The target is thiamin-phosphate pyrophosphorylase from Gammaproteobacteria: MYQPDFPSVPFRLGLYPVVDSVTWIERLLAAGVRTLQLRIKDKRDSEVEEHVVAAIALGRKYHARLFINDYWRLAIKHQAYGVHLGQEDLETTDLSAIRNAGLRLGVSTHDDMEN

The starting antibody Fv, numbered sequentially along each chain: VH: EVQLVQSGAEVKKPGASVKVSCKASGYTFTLFIMYWVRQAPGQGLEWIGEILPISGRTNFNEKFKSRATLTVDTSTSTAYLELSSLRSEDTAVYYCAREGPSDYWGQGTLVTVSS VL: DIQMTQSPSSLSASVGDRVTITCKASQNIGRYLAWFQQKPGKAPKGLIYSADKLASGVPSRFSGSGSGTDFTLTISSLQPEDFATYYCQQFQSNVDTFGQGTKVEIK

Modelled complex:
């Protein structure tokens, strides 16, 4: 677990929505949700970049803890609140780059229901 | 490149309405908030309101809420500001701007309200 | 409404000077503050977002700082193209507001 070297999350994380579109990000934020994740599967960085940028902007506007799933290069580039990774993603991710950029890191474990 | 191109200058009489258009290009129109700002001659910037094209959700400066209408046409990537019951103090340059990590602004539309 | 107050309203400076403009919010806005530059007859241009993040293509002589209620825009060495009016904007709430502007003029 890489918690010691990352910025702390100021509030305890519970279960939070995971959605795959900017439309749902906006709907949840407008309804008062303030911790959520954008999870777009099986796309190249170039195909999702605009959606990531748009989601980050909405999350910032609503003061939300918005995590970007998997796309850590885009999360760094566009200064997301944080990035979420599965256990298997840790081996192919530059965790030092994420830490050096000051992003929060959420990691799924084998036996948790945090996803 | 992101471009916001606004409709041309308008001259209106008190009590009329004006509809200013803002045609967007160079990005996915539906994903980003478009906001409107005006600037009276020799004065500062005044935020009017905003619309998110993907949902149609709007927020307004209370000063304008009863007279301003924000709409979008996603098929032409165009945002519209309509301001009704015009008065001489509504004489200003009206700007559209796309909200994001880097804001982009239209060239402005001069609206002159005079007898 | 969150009121934004800029200081000074105007200033005169020479090329090469260090210029500091302040912006004060009527309530805590965290880091949700942007700075814009506007030249006569032109649309505003974004300089700084989230209090201290430089927008793409903005020269490094521009910097922003602050959080909460007190914010600063600094130009470390004023250039001829920097003579303009500067605005702060809060976007903490659903209703954005601008400061009244600070005009930077040639001395």
């Amino acid at each position: 677990m890489y918690q010691p070297d990352f910025p702390s999350v100021p509030f305890r994380l519970g279960l939070y929505p995971v959605v795959d579109s900017v439309t749902w990000i906006e709907r949840l934020l407008a309804a008062g949700v303030r911790t959520l994740q954008l999870r777009i599967k099986d796309k190249r960085d170039s195909e999702v970049e605009e959606h990531v940028v748009a989601a980050i902007a909405l999350g910032r506007k609503y003061h939300a803890r918005l995590f970007i799933n998997d796309y850590w290069r885009l999360a760094i580039k566009h200064q997301a609140y944080g990035v979420h990774l599965g256990q298997e993603d840790l081996e192919t991710t530059d965790l030092s780059a994420i830490r050096n950029a000051g992003l929060r890191l959420g990691v799924s474990t084998h036996d948790d229901m945090e996803n | 490149e992101v471009q916001l191109v606004q409709s041309g200058a308008e001259v209106k009489k008190p009590g009329a309405s004006v509809k200013v258009s803002c045609k967007a290009s160079g990005y996915t129109f539906t994903l980003f908030i478009m906001y409107w700002v005006r600037q009276a001659p020799g004065q500062g910037l005044e935020w009017i309101g905003e619309i998110l094209p993907i949902s149609g959700r709007t927020n307004f400066n209370e000063k304008f809420k009863s007279r301003a209408t924000l709409t979008v046409d996603t098929s032409t990537s165009t945002a519209y500001l309509e301001l009704s019951s015009l008065r001489s103090e509504d004489t200003a340059v009206y700007y559209c701007a796309r909200e994001g990590p880097s804001d982009y602004w239209g060239q402005g539309t001069l609206v002159t309200v005079s007898s | 409404d969150i009121q934004m107050t800029q200081s000074p309203s105007s200033l005169s400076a020479s090329v090469g000077d260090r210029v500091t403009i302040t912006c004060k919010a009527s309530q805590n806005i965290g880091r949700y503050l942007a700075w814009f530059q506007q030249k006569p007859g032109k649309a505003p241009k974004g300089l700084i977002y989230s209090a201290d993040k430089l927008a793409s293509g903005v020269p490094s002589r521009f910097s922003g700082s602050g959080s909460g209620t007190d914010f600063t825009l600094t130009i470390s060495s004023l250039q001829p193209e920097d003579f303009a009016t500067y605005y702060c904007q809060q976007f903490q709430s659903n209703v954005d507001t601008f400061g009244q502007g600070t005009k930077v003029e040639i001395k």

All complexes here are modeled, and all binding outcomes are predictions, not measurements.

## Candidate 1

Problem: Heavy-chain Glu99, in CDR-H3, only grazes target Lys61. What does E99I do to the starting design, the first parent?

Solution: It is predicted to be strongly deleterious, and no reliable binding arrangement emerges. Despite its slight contact, the glutamate may help balance the lysine's charge or shape the loop.

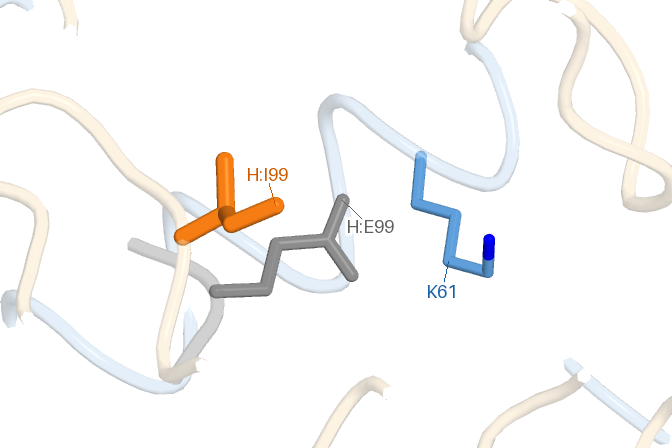
Heavy-chain E99I near target Lys61, with the old side chain gray, the new one orange and target residues blue. These views use one predicted model apiece and draw its polar contacts as dashes; the description keeps to bonds found in a majority of the models.

## Candidate 2

Problem: Heavy-chain Leu52 rests against target Glu26, and light-chain Lys53 against target Gln79. How does heavy-chain L52V with light-chain K53R fare?

Solution: The pair comes out ahead in the prediction and becomes the parent. Val52 keeps the Glu26 contact, while Arg53 hydrogen-bonds to Gln79 but approaches the like-charged target Arg60. Heavy-chain Glu99 now packs against target Lys61. The hydrogen bond may help, though neither mutation is tested alone.

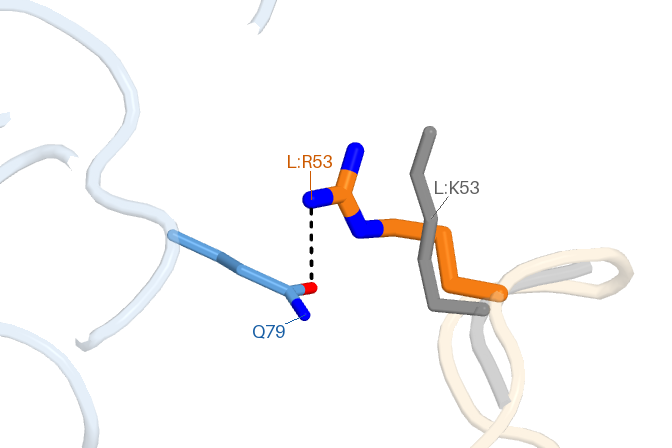
Light-chain K53R with target Gln79.

## Candidate 3

Problem: Heavy-chain Leu31, in CDR-H1, nestles against target Val22, Glu50 and His51. What follows from L31A?

Solution: The calculation strongly disfavors it and finds no dependable pose. A methyl group is probably too small to fill the space leucine occupies among these helical residues.

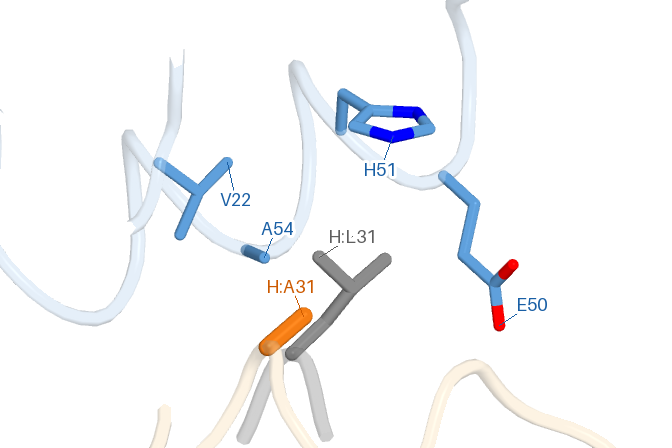
Heavy-chain L31A amid target Val22, Glu50, His51 and Ala54.

## Candidate 4

Problem: Heavy-chain Val52 contacts target Glu26, and heavy-chain Gly100 just brushes target Ala57. What is the effect of V52N/G100I?

Solution: This candidate falls far behind in the prediction. Both new residues keep those contacts, but heavy-chain Glu99 loses its packing on target Lys61, and heavy-chain Pro101 loses target Val53. The bulky isoleucine may displace CDR-H3, although the polar asparagine could also be responsible.

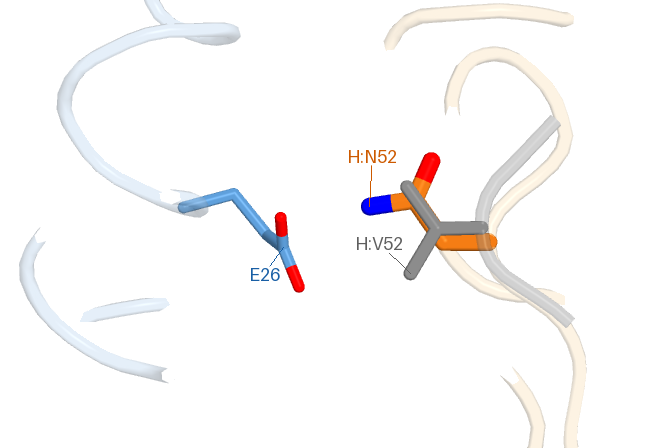
Heavy-chain V52N beside target Glu26.

## Candidate 5

Problem: Heavy-chain Leu31 packs against target Val22, Glu50 and His51, and heavy-chain Glu99 against target Lys61. How does L31Y/E99L compare with the parent?

Solution: It is predicted to weaken binding greatly, leaving the model unable to place the antibody with confidence. Tyrosine may be too large for the leucine's site, and position 99 again trades its charge for a hydrocarbon. Either could suffice.

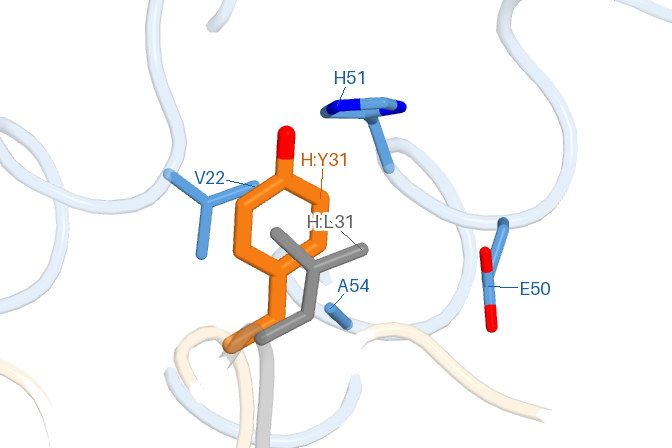
Heavy-chain L31Y near target Val22, Glu50, His51 and Ala54.

## Candidate 6

Problem: Heavy-chain Tyr27 skims target Glu50. Light-chain Arg53 hydrogen-bonds to target Gln79 and lies near target Arg60. What happens with heavy-chain Y27I plus light-chain R53E?

Solution: The combination is heavily disfavored by the calculation, with no reliable complex. Glutamate might seem a better neighbor for Arg60, but it could forfeit the Gln79 bond, and losing the tyrosine may unsettle CDR-H1. The two effects cannot be separated.

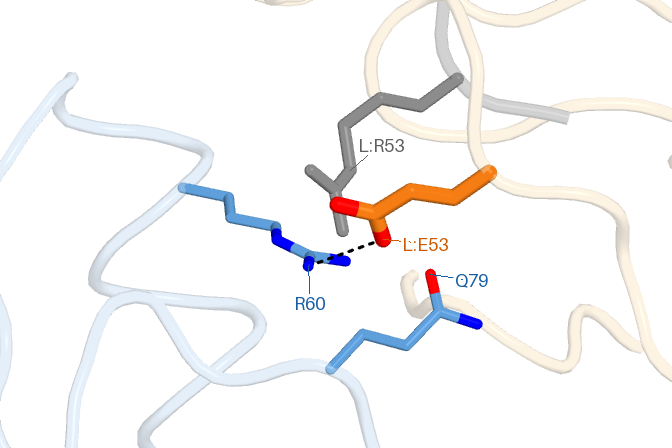
Light-chain R53E with target Arg60 and Gln79.

## Candidate 7

Problem: Heavy-chain Leu31 sits against target Val22, Glu50 and His51, while heavy-chain Glu50 forms a salt bridge with target Lys61. What does heavy-chain L31F/E50D do?

Solution: It is predicted to be highly deleterious, and the pose becomes uncertain. Both mutations preserve chemical character but alter geometry: a rigid ring may fit poorly where leucine sits, and the shorter aspartate may not reach the lysine.

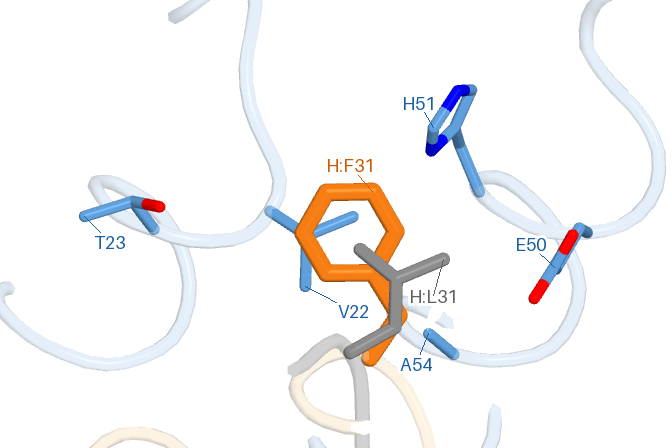
Heavy-chain L31F among target Val22, Thr23, Glu50, His51 and Ala54.

## Candidate 8

Problem: The parent's heavy-chain Leu31 touches target Val22, Glu50 and His51. What is the outcome of L31P?

Solution: The prediction puts it far behind. Pro31 packs on target Val22 and Ala54 but gives up Glu50 and His51, and heavy-chain Glu99 loses target Lys61. Heavy-chain Ile54 and Ser55 gain contacts with target Glu26, as does light-chain Phe91 with target Arg60. These apparently cannot make up for the leucine's fit.

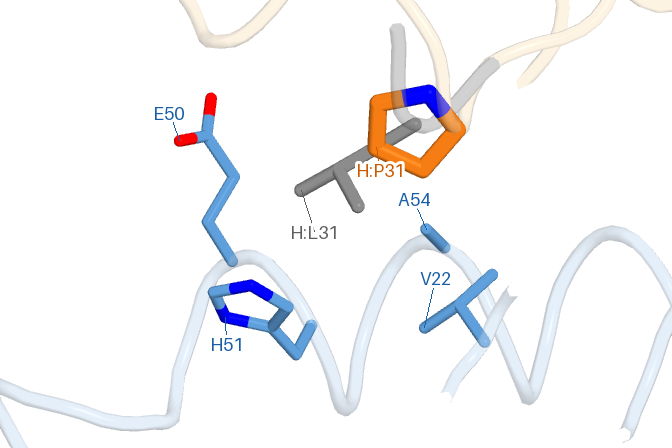
Heavy-chain L31P with target Val22, Glu50, His51 and Ala54.

## Candidate 9

Problem: Heavy-chain Gly100 lightly touches target Ala57, and light-chain Asp96 has no stable target contact. How does heavy-chain G100A with light-chain D96W fare?

Solution: The pair is predicted to be beneficial and is carried forward. Ala100 still only brushes Ala57, and Trp96 makes no lasting target contact. Light-chain Arg53 is no longer close to target Arg60, while heavy-chain Glu99 stops packing on target Lys61. The contacts do not clearly explain the gain; reduced repulsion or better-supported loops are possibilities.

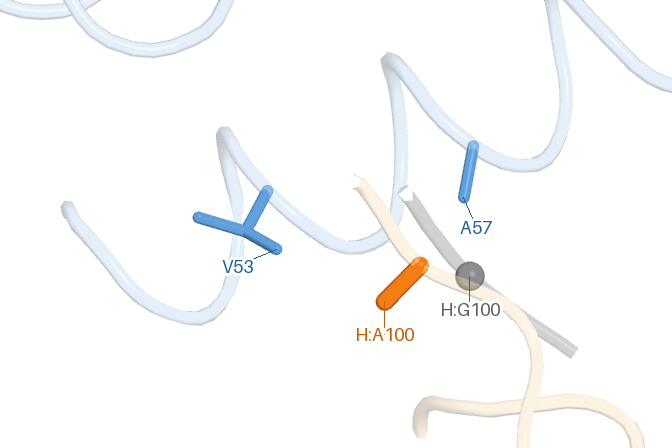
Heavy-chain G100A beside target Val53 and Ala57.

## Candidate 10

Problem: Heavy-chain Leu31 contacts target Val22, Glu50 and His51, and heavy-chain Ile33 lies against target Leu58 and Lys61. What results from L31P/I33Y?

Solution: The calculation disfavors it by a wide margin and settles on no credible pose. Proline alone was already costly in an earlier parent, so this says little about tyrosine, though its ring may crowd Leu58 and Lys61.

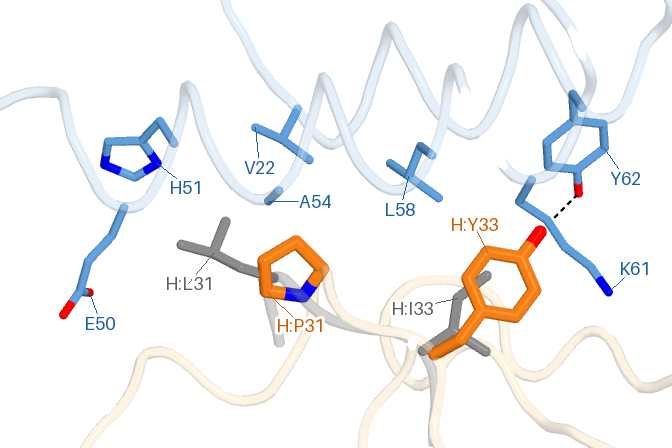
Heavy-chain L31P/I33Y with target residues including Val22, Glu50, His51, Leu58 and Lys61.

## Candidate 11

Problem: Heavy-chain Thr28 hydrogen-bonds to target Glu50 through both backbone and side chain, and heavy-chain Leu31 packs on target Val22, Glu50 and His51. What does T28A/L31R do?

Solution: Binding is predicted to weaken sharply, and the antibody docks differently. Ala28 has no steady partner, while Arg31 hydrogen-bonds with target Arg60, His78 and the backbone of Lys77. Removing the threonine hydroxyl and the leucine together probably releases CDR-H1 from its original site.

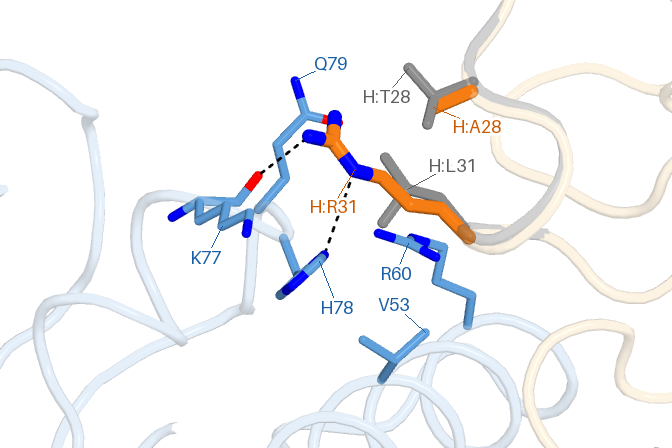
Heavy-chain T28A/L31R with target Val53, Arg60, Lys77, His78 and Gln79.

## Candidate 12

Problem: In the current parent, heavy-chain Pro101 makes no consistent contact with the target. What is the effect of P101L?

Solution: It is predicted to strengthen binding, and this candidate becomes the parent. Leu101 packs against target Val53, Ile56, Ala57, Arg60 and His78. The longer, branched side chain likely buries a largely nonpolar patch that proline leaves mostly uncovered.

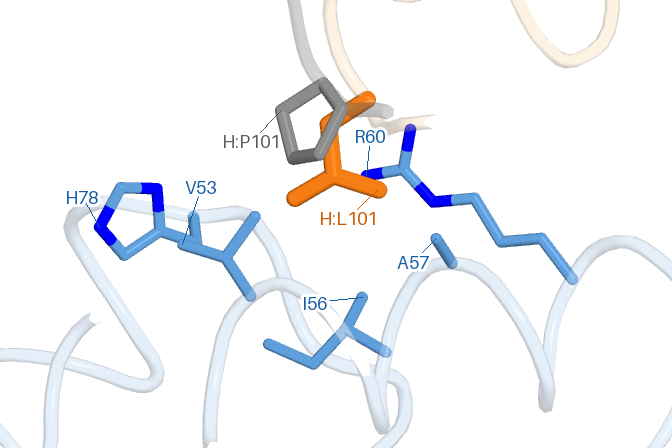
Heavy-chain P101L with target Val53, Ile56, Ala57, Arg60 and His78.

## Candidate 13

Problem: Light-chain Ser50, in CDR-L2, has no persistent target contact. How does S50A fare?

Solution: It comes out far behind in the prediction. The antibody adopts another pose, with Ala50 against target Ala30. The parent's contacts do not explain why losing a hydroxyl matters so much; the serine may support nearby loops.

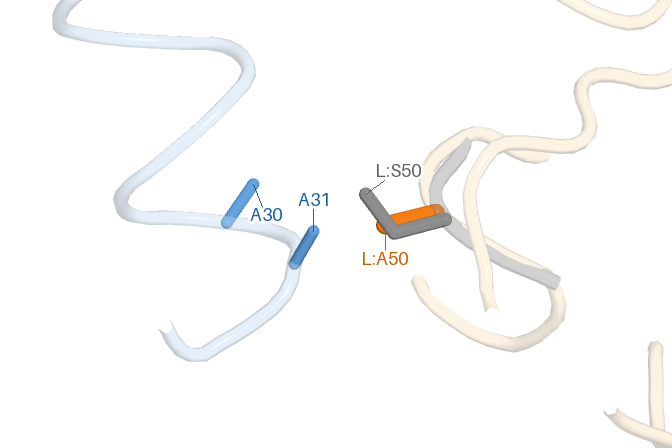
Light-chain S50A near target Ala30 and Ala31.

## Candidate 14

Problem: Heavy-chain Thr28 hydrogen-bonds to target Glu50, beside heavy-chain Leu31 on target Val22, Glu50 and His51. What follows from T28L/L31F?

Solution: A strongly deleterious effect is predicted, with no well-defined complex. Leucine cannot supply threonine's side-chain hydrogen bond, and phenylalanine may again fit poorly at position 31. Their individual contributions are unknown.

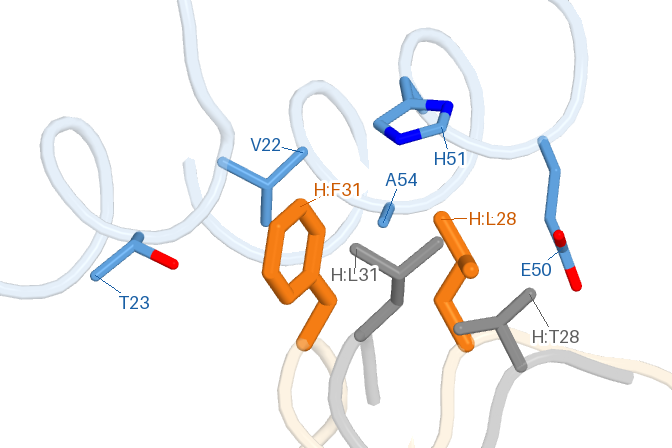
Heavy-chain T28L/L31F near target Val22, Thr23, Glu50, His51 and Ala54.

## Candidate 15

Problem: Heavy-chain Ile33 packs against target Leu58 and Lys61. What does I33E do?

Solution: It is strongly disfavored by the calculation. Glu33 keeps that packing and adds a salt bridge to Lys61, which light-chain Trp96 now also touches. However, the new carboxylate lies near target Glu26. Repulsion and the cost of burying a charge probably outweigh the salt bridge.

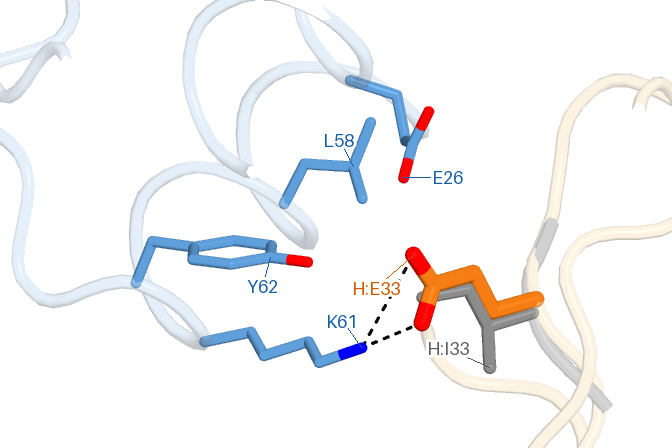
Heavy-chain I33E with target Glu26, Leu58, Lys61 and Tyr62.

## Candidate 16

Problem: Heavy-chain Phe32 rests on target Glu50, Val53 and Ala54. Light-chain Gln92 packs on target His63 and makes a backbone hydrogen bond with it. How does heavy-chain F32Y with light-chain Q92N compare?

Solution: The pair is predicted to weaken binding severely, and no trustworthy pose appears. The added hydroxyl may not suit the snug site by Val53 and Ala54, or the shorter asparagine may lose packing on His63.

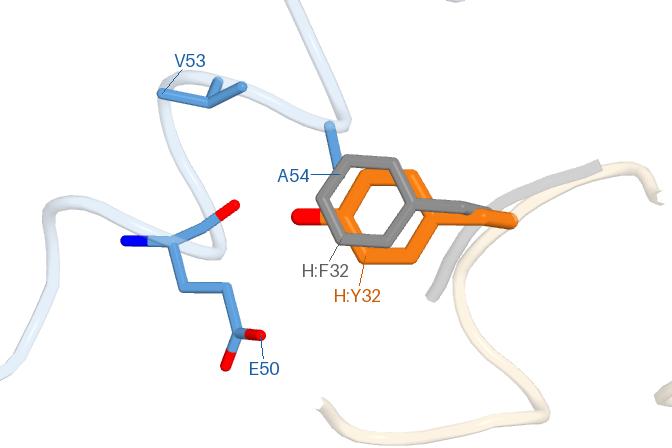
Heavy-chain F32Y beside target Glu50, Val53 and Ala54.

## The resulting design

The best design is candidate 12, which carries heavy-chain L52V/G100A/P101L and light-chain K53R/D96W. It comes out far ahead of the start in the prediction, and its interface is modeled with confidence.

Its sequence: VH: EVQLVQSGAEVKKPGASVKVSCKASGYTFTLFIMYWVRQAPGQGLEWIGEIVPISGRTNFNEKFKSRATLTVDTSTSTAYLELSSLRSEDTAVYYCAREALSDYWGQGTLVTVSS VL: DIQMTQSPSSLSASVGDRVTITCKASQNIGRYLAWFQQKPGKAPKGLIYSADRLASGVPSRFSGSGSGTDFTLTISSLQPEDFATYYCQQFQSNVWTFGQGTKVEIK

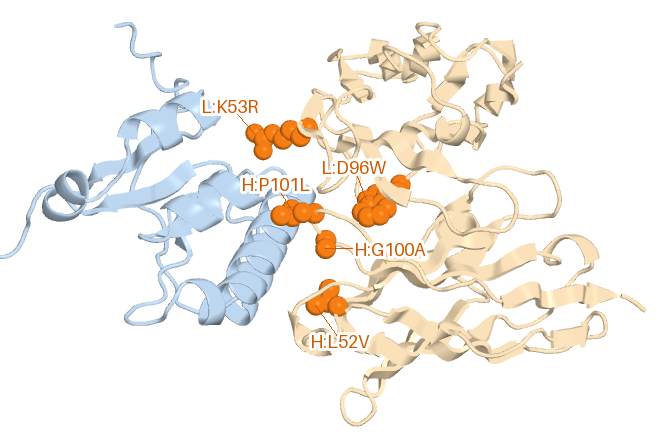
The whole final complex, with the target pale blue, the binder pale orange and side chains that differ from the start as orange spheres.

## What the target wants

The predictions favor nonpolar side chains fitted closely to the target's helices. On the heavy chain, Leu31 covers target Val22, Glu50 and His51, and every candidate replacing it falls far behind. Phe32 covers target Val53 and Ala54, and Ile33 meets target Leu58 and Lys61. Leu101, the only gain traced to a single mutation, fills the patch from target Val53 to His78.

Polar contacts surround this core. Heavy-chain Thr28 hydrogen-bonds to target Glu50, heavy-chain Glu50 pairs with target Lys61, and heavy-chain Arg57 pairs with target Glu26, which heavy-chain Val52 also touches. Light-chain Tyr32, Phe91 and Gln92 hold target His63, and the light-chain Leu54 backbone bonds to target Gln79. Light-chain Arg53 ends up near the like-charged target Arg104, so its own value is uncertain.

The calculations favor avoiding smaller, aromatic or charged replacements at heavy-chain 31, an acid at heavy-chain 33, and possibly bulk at heavy-chain 100, though several of these were tested only in pairs. They also favor keeping heavy-chain Glu99 and light-chain Ser50, which matter more than their sparse contacts suggest.